# Fitting a helical minibinder to a hydrophobic patch with charged edges

The target, a cyanobacterial (Cyanophyceae) protein similar to Q55878, poses a problem of mixed chemistry. Its helices expose tryptophan, methionine and leucine side chains between a cluster of acidic residues and several basic ones. A binder has to cover that greasy surface without stranding the neighbouring charges away from water or a partner.

Target sequence: MQTKPLESNTTNLIKLRSSQPESLKAMIQTDLNNRLRDLESGLQKTQARLKQFETQYQWSTEQFVDLFTNDQLQHSEDFDEWLGESWMLDKIQQKIAIIKEIEFVD

Starting binder, 84 residues: GLNPAEKEAGGRIVRRQVGRLAYTVIKAAPRMSPEALRAIKNQFRGLREFAKNRLEDPWLAEFAEDLMEDVQELIEEAKAEEAS

The two are predicted to dock like this:
Amino acid sequence: MQTKPLESNTTNLIKLRSSQPESLKAMIQTDLNNRLRDLESGLQKTQARLKQFETQYQWSTEQFVDLFTNDQLQHSEDFDEWLGESWMLDKIQQKIAIIKEIEFVD
Amino acid sequence: GLNPAEKEAGGRIVRRQVGRLAYTVIKAAPRMSPEALRAIKNQFRGLREFAKNRLEDPWLAEFAEDLMEDVQELIEEAKAEEAS
């Protein structure tokens, strides 16, 4: 029989105390769901704008960022906007991931 | 206030300015003083206020706030480097 000692992982846990814990949980879940819906709407808008640039220049956004990082591109307003949208995508995805990984535990 | 077309154009302007500031930070942040980085943060603050109050775009305002936080981390790194 093979057993591995469990390590403490409570550093990823948040504890909340309330006189009405089920009501608080419901309020939190509702707010997180509303925020997730708004983030996913923003994600779709940002992805659509990125797709427009990708179609126009025939590069993926990944290729664009690589060309930019290696100083292969002349500055332009389009490239400024494309870089801004890429940064926005990254932030939106980070927030969605944080919310989607939440587990309510006993 | 701004009509919908003006708000859309303003949102594009904010995104372009964000990209221009991002270019500056990516290419120059390791050599920027805390004072220069604070100037960048102040520009993101202005974009946040414009997005919030004139465009009425809470998403774009939140994005600008996130970038202010990223720049704040760079400011603290730059201050630590000056102290060493």

Every structure and outcome here was computed, and none was measured. Each step was made on the incumbent, the best design up to that point, and compared with it. Substitutions were always in the binder, and target residues are labelled as such.

## The hydrophobic centre and its flanks

Step 1 changed phenylalanine 63 to isoleucine, and the design ranked about level with the start. From helix 3, the phenylalanine had rested against target Trp87, Met88 and Lys91. Isoleucine gave up the tryptophan but reached target Ile92 and Lys95, which may have been an even trade. Phe63 stayed.

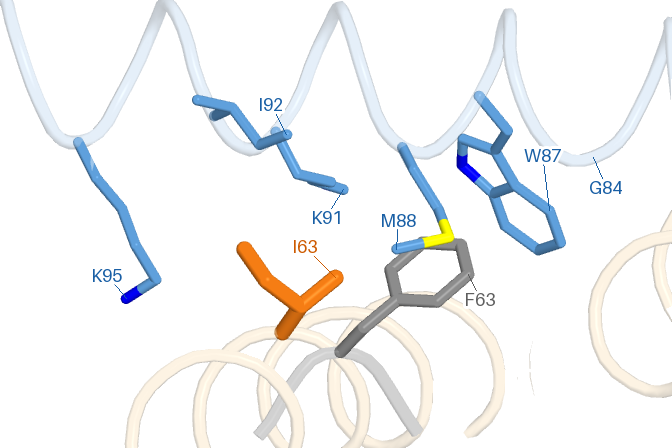
Phenylalanine 63 to isoleucine, with the old side chain gray, the new one orange and target residues, including Trp87, Met88 and Ile92, blue. In every panel, a dashed line is a polar contact in that particular model; the text goes by what most predictions agree on, which may be fewer bonds.

In step 2, glycine 19 to histidine gave a poorer predicted binder. This helix 1 glycine had just grazed target Asp80, Leu83 and Gly84. The variant could not be placed reliably on the target, so it is only an inference that the ring lacked room where the helices drew close.

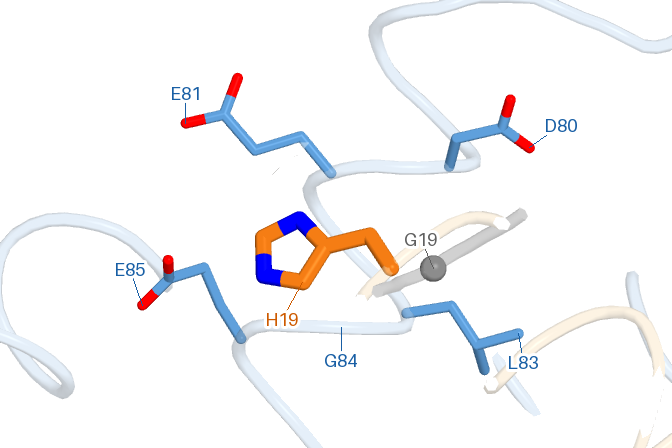
Glycine 19 to histidine, beside target Asp80, Leu83 and Gly84.

Step 3 paired lysine 27 to tyrosine with phenylalanine 63 to histidine, leaving predicted binding essentially unchanged. In helix 1, Lys27 had formed a salt bridge with target Asp71 and a hydrogen bond to the backbone of target Thr69, whereas tyrosine simply leaned on that threonine. His63 touched only target Ile92. New contacts from binder Val18 and Val25 to target Met88 and Trp87, respectively, perhaps offset the losses. Neither substitution was kept.

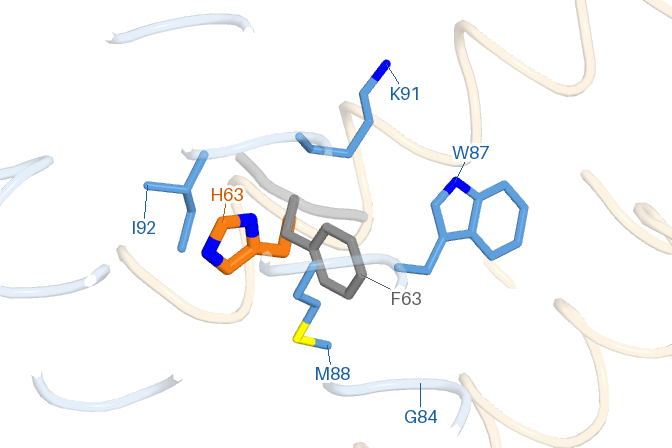
Phenylalanine 63 to histidine, with target Trp87, Met88 and Ile92.

Step 4 combined arginine 16 to isoleucine, lysine 27 to glycine and glutamate 62 to aspartate, and ranked far lower. The original residues had all made salt bridges: Arg16 with target Glu77 and Glu81, Lys27 with target Asp71, and Glu62 with target Arg35 and Lys95. Removing two charges and shortening the reach of another plausibly cost too much at once, but there was no dependable model of the complex to check.

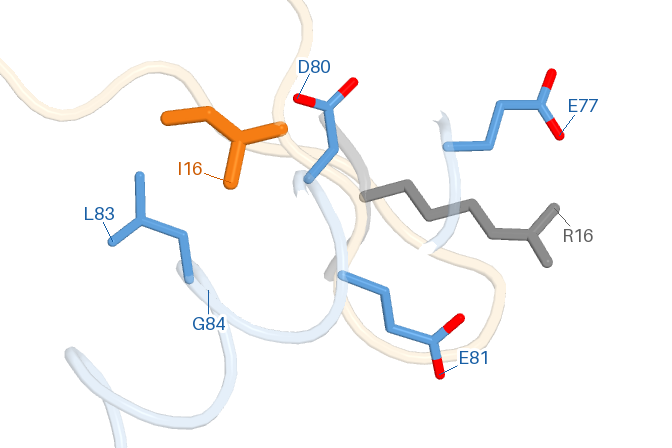
Arginine 16 to isoleucine, overlaid on the earlier design's pose near target Glu77, Asp80 and Glu81.

Step 5, arginine 15 to glutamine with phenylalanine 63 to tryptophan and aspartate 66 to tyrosine, was predicted to impair binding. Position 15 exchanged its salt bridge to target Glu85 for a hydrogen bond, and Trp63 lay against target Glu85 and Met88, off Trp87. Tyr66 met target Leu39 and Lys95, but that lysine lost its bridges to binder positions 62 and 66. Either the lost charge pairs or the rearranged packing could have been responsible.

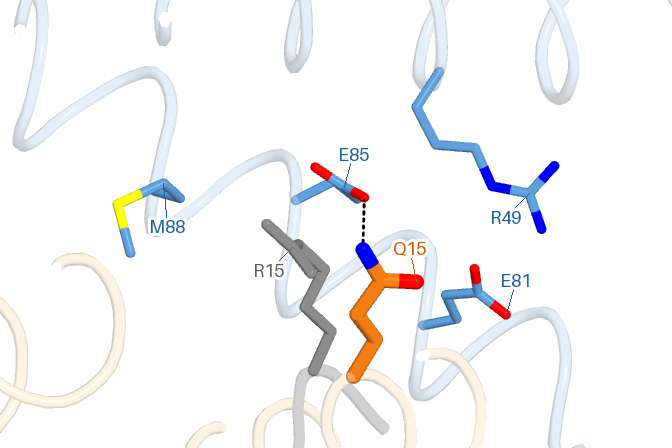
Arginine 15 to glutamine, near target Arg49, Glu85 and Met88.

Step 6 changed lysine 27 to arginine and glutamate 81 to alanine, producing a far better predicted binder and the new incumbent. Arg27 kept the lysine's partners, and binder position 81, in helix 3, had no lasting target contact in either form. Elsewhere, binder Ile26 settled against target Thr69 and Trp87, and binder Arg20 against target Asp80. Helix 1 may have seated more closely, though the substituted residues' own contacts did not explain the gain.

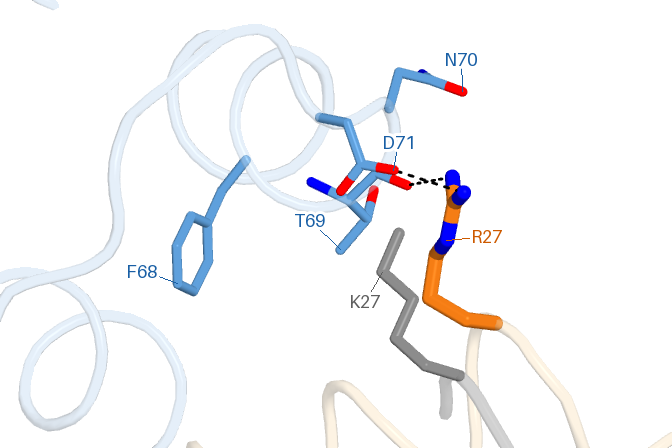
Lysine 27 to arginine, beside target Thr69 and Asp71.

## Helix 3 and the acidic cluster

Tryptophan 59 to phenylalanine, in step 7, made little difference in silico and was not retained. The smaller helix 3 ring still reached target Leu39, Met88 and Ile92 and added Gly42, suggesting that the full bulk of an indole was unnecessary.

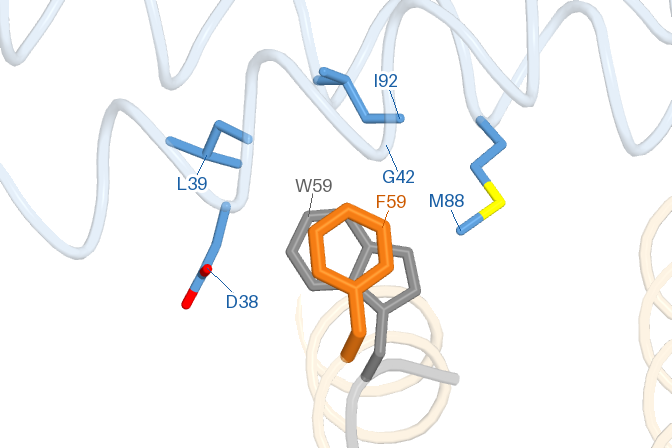
Tryptophan 59 to phenylalanine, among target Leu39, Gly42, Met88 and Ile92.

With arginine 16 to valine, step 8 ranked alongside the incumbent without replacing it. Valine lay against target Glu77, Asp80 and Glu81 but could not make the arginine's salt bridges. Binder Arg12 picked up bridges to target Glu77 and Asp78, so a neighbour one helical turn away may have compensated.

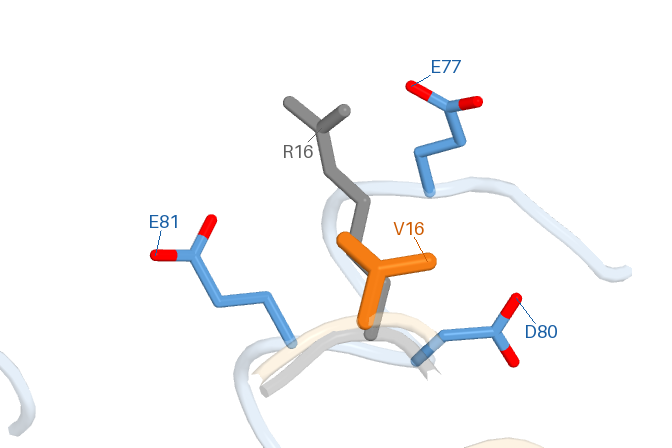
Arginine 16 to valine, facing target Glu77, Asp80 and Glu81.

In step 9, phenylalanine 63 to leucine and glutamate 77 to aspartate were predicted to diminish binding sharply. Leu63 held target Met88 and gained Ile92 but left Trp87 and Lys91, and binder Ile26 also came off that tryptophan. Binder position 77 stayed outside the interface, although aspartate generally suits a helix less well than glutamate. Since isoleucine had been tolerated at 63, losing the ring is an incomplete explanation.

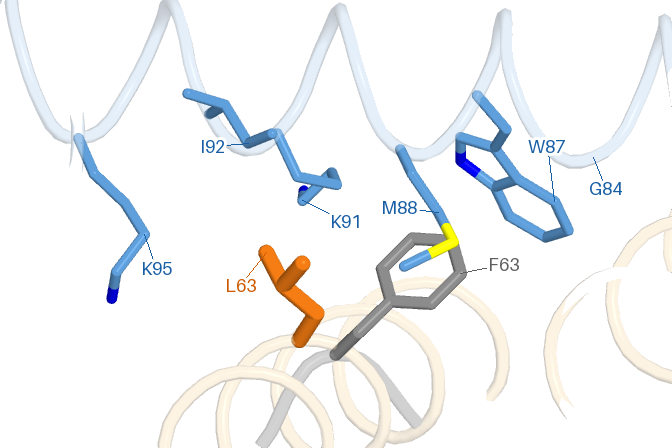
Phenylalanine 63 to leucine, with target Trp87, Met88, Lys91 and Ile92.

Step 10, tryptophan 59 to leucine, outperformed the incumbent by a wide margin in silico and took its place. Of the tryptophan's partners, target Leu39, Met88 and Ile92, leucine retained only the methionine, which binder Arg15 now also touched. This lone substitution earned the credit, but its contacts gave no clear reason. Given the neutral result with phenylalanine, a compact aliphatic group may have fitted more comfortably than either flat ring.

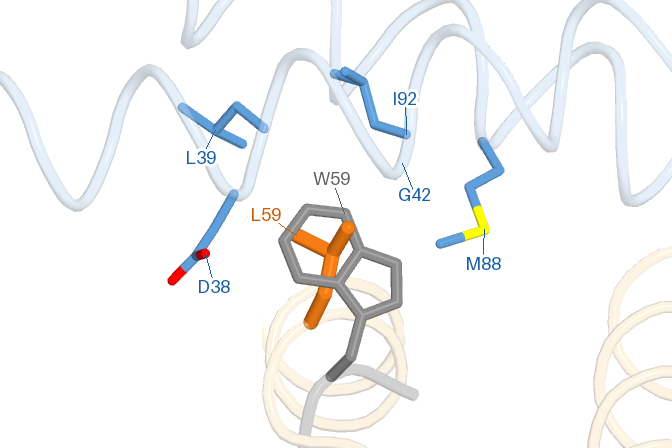
Tryptophan 59 to leucine, near target Leu39, Met88 and Ile92.

Step 11 brought together arginine 16 to histidine and aspartate 70 to tryptophan, and was a much poorer predicted binder. His16 stayed against the acidic cluster but lost the bridge to target Glu81. In helix 3, Trp70 reached target Trp87 at the expense of a bridge to target Lys91. The earlier tolerance of valine at 16 casts suspicion on Trp70, though it was never tried alone.

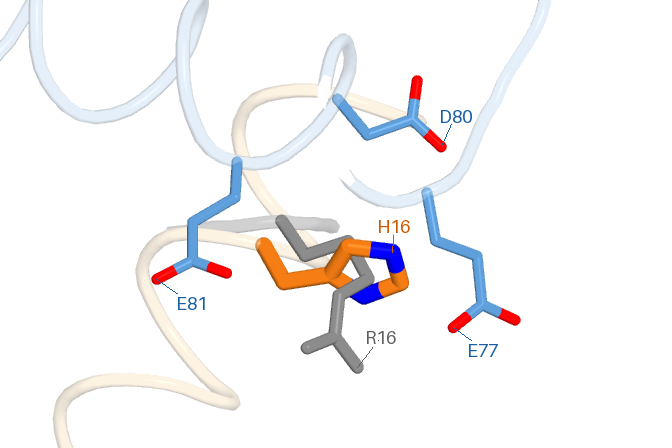
Arginine 16 to histidine, beside target Glu77, Asp80 and Glu81.

## Helix 1, the target's loop and the adjoining helix

Step 12 changed arginine 27 to lysine and arginine 54 to lysine, with no real shift in rank or change of incumbent. Lysine made the same links to target Thr69 and Asp71, while position 54 in helix 2 had no regular partner on the target. The two bases looked interchangeable at 27, which indirectly pointed to binder Ala81 as the source of the gain in step 6.

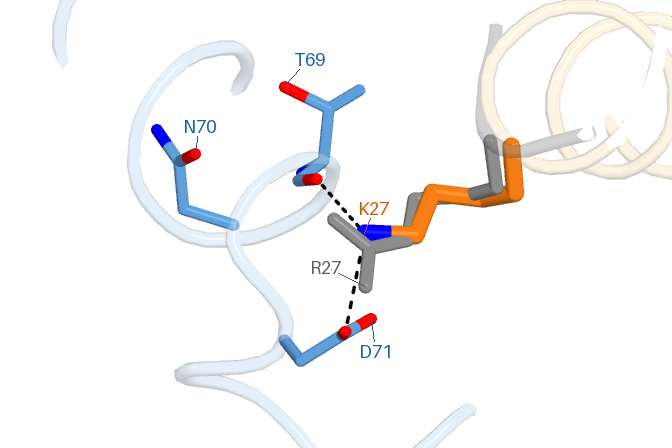
Arginine 27 to lysine, next to target Thr69, Asn70 and Asp71.

Tyrosine 23 to phenylalanine plus glutamine 43 to arginine ranked lower in step 13. The helix 1 ring remained on target Phe68 and His75 and swapped Thr69 for Leu83, but without a hydroxyl it lost its hydrogen bond to target Asp71. That loss is a plausible cause, although Arg43 in helix 2 could have mattered without touching the target.

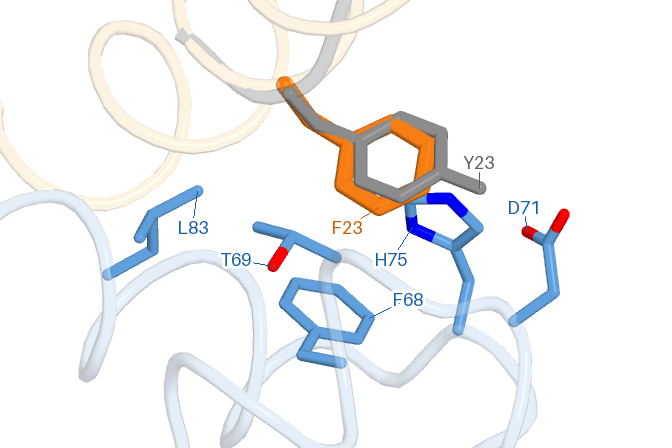
Tyrosine 23 to phenylalanine, among target Phe68, Asp71, His75 and Leu83.

Step 14 introduced arginine 15 to methionine, valine 25 to leucine and arginine 27 to lysine, a set predicted to boost binding, and all were carried forward. Methionine gave up the bridge to target Glu85 but lay along Gly84, Glu85 and Met88, and binder Val18 also closed onto that glycine. Leu25 brushed target Trp87, which valine had not steadily reached, and Lys27 preserved the existing polar links. Better nonpolar coverage may have outweighed the lost charge pairing, but no substitution was isolated.

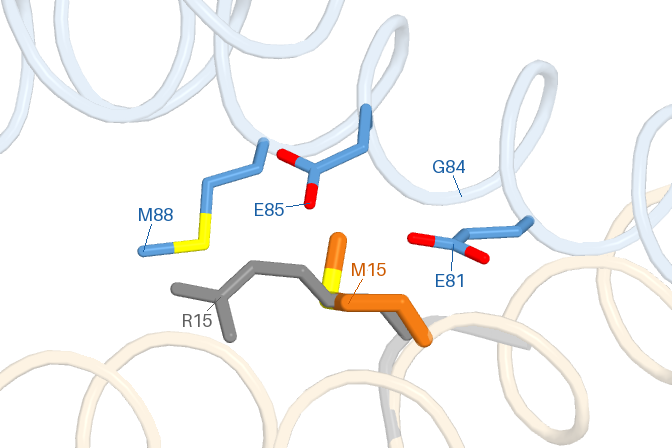
Arginine 15 to methionine, alongside target Gly84, Glu85 and Met88.

Step 15 tried arginine 16 to lysine, arginine 20 to asparagine and tyrosine 23 to tryptophan, and roughly matched the incumbent in silico. Lys16 gained a bridge to target Glu77, while Asn20 replaced the bridge to target Asp80 with a hydrogen bond. Trp23 spread over target Phe68, Leu73, Gln74, His75, Phe79 and Leu83 but made no bond to Asp71. The broader footprint brought no net advantage, and the set was dropped.

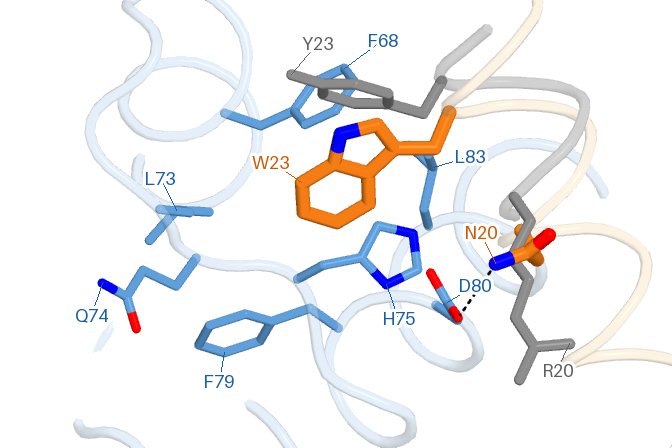
Tyrosine 23 to tryptophan and arginine 20 to asparagine, with target Phe68, His75, Phe79 and Asp80.

In step 16, glycine 19 to tyrosine, isoleucine 26 to valine and lysine 27 to asparagine were predicted to impair binding severely. Tyr19 reached target Phe68, His75, Asp80 and Leu83. However, position 26 let go of target Thr69, Leu83 and Trp87, and position 27 lost its polar links. The bulky ring may have propped helix 1 away from the surface, consistent with step 2, or the shortened side chains may simply have fallen out of reach.

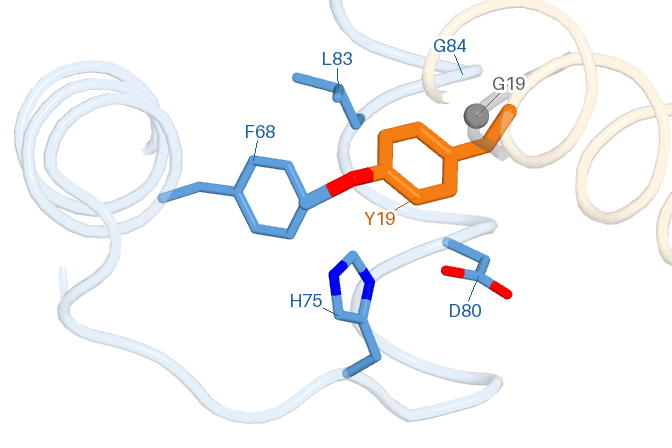
Glycine 19 to tyrosine, near target Phe68, His75, Asp80 and Leu83.

Step 17, comprising methionine 15 to arginine, leucine 59 to alanine and glutamine 72 to glutamate, underperformed in silico. Arginine restored the bridge to target Glu85, but binder positions 15 and 18 both left target Gly84. Ala59 only skimmed target Asp38, Gly42 and Met88, and binder Glu72 made no persistent contact. Thinner hydrophobic packing is a reasonable reading.

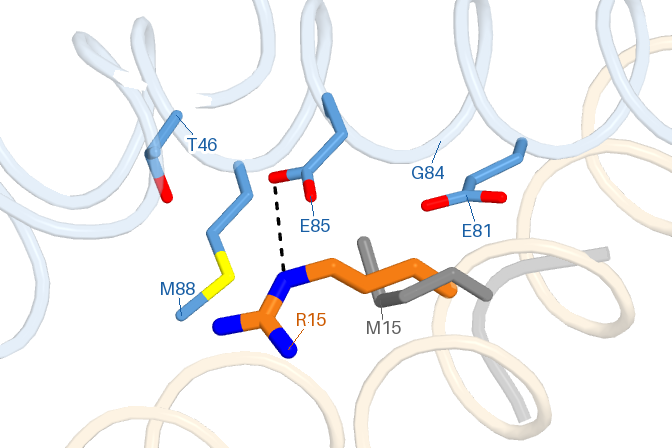
Methionine 15 to arginine, beside target Gly84, Glu85 and Met88.

Step 18 changed tyrosine 23 to arginine, asparagine 42 to glutamate and glutamate 56 to aspartate, and predicted binding held about steady. Arg23 still lay against target Phe68 and His75, and its bridge to target Asp80 perhaps made up for the lost hydrogen bond to Asp71. The other substitutions, in helix 2 and a loop, sat outside the interface. The incumbent remained.

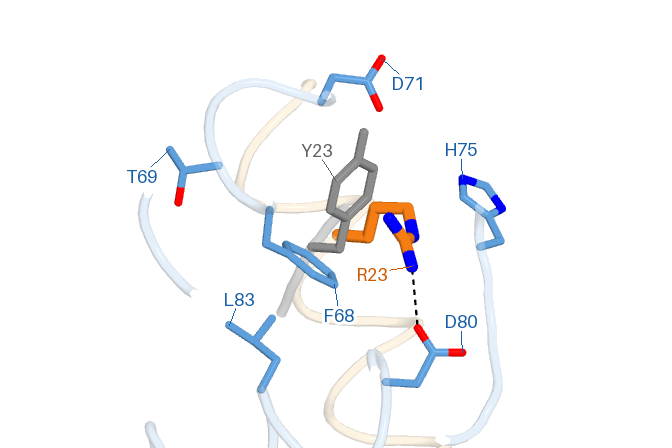
Tyrosine 23 to arginine, among target Phe68, Asp71, His75 and Asp80.

Alanine 22 to serine, leucine 25 to valine and phenylalanine 63 to proline ranked much lower in step 19. Ser22 kept target Trp87 but lost Leu83, and position 25 still only grazed the tryptophan. Pro63 retained just target Met88, which binder Leu59 no longer touched. Proline lacks the backbone hydrogen that a helix uses for bonding, so distortion of helix 3 is a likely, though unisolated, cause.

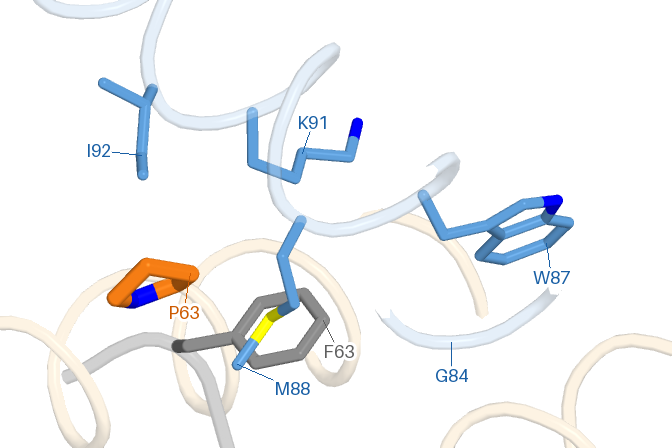
Phenylalanine 63 to proline, facing target Trp87, Met88 and Lys91.

## The whole interface

The best design came from step 14 and ranked far higher than the start, with a confidently predicted interface. It carried arginine 15 to methionine, valine 25 to leucine, tryptophan 59 to leucine and glutamate 81 to alanine.

Final sequence: GLNPAEKEAGGRIVMRQVGRLAYTLIKAAPRMSPEALRAIKNQFRGLREFAKNRLEDPLLAEFAEDLMEDVQELIEEAKAAEAS

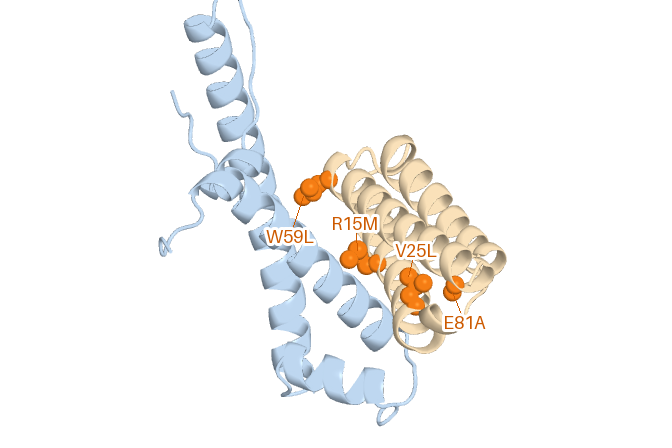
The final complex, with the target pale blue, the binder pale orange and side chains that differ from the start as orange spheres.

The predictions favor a closely fitted hydrophobic centre. Binder Ala22, Ile26, Phe63 and Leu67 surrounded target Trp87, while binder Met15, Leu59 and Phe63 covered target Met88. The clearest preferences were leucine over an aromatic ring at 59 and glycine over a bulky residue at 19. Binder Ala81 is worth keeping, although no direct contact accounted for it.

At the edges, the predictions favor complementary polar groups: lysine or arginine at 27 for target Asp71, Arg20 for target Asp80, and acids at 62, 66 and 70 for target Arg35, Lys95 and Lys91. Position 23 appeared to suit a large side chain that can also donate a hydrogen bond, whereas position 16 was more forgiving. They argue against crowding position 19, putting proline in helix 3, shrinking Ile26 or Leu59, and stripping several salt bridges across the interface at once, though most of those warnings came from combined substitutions.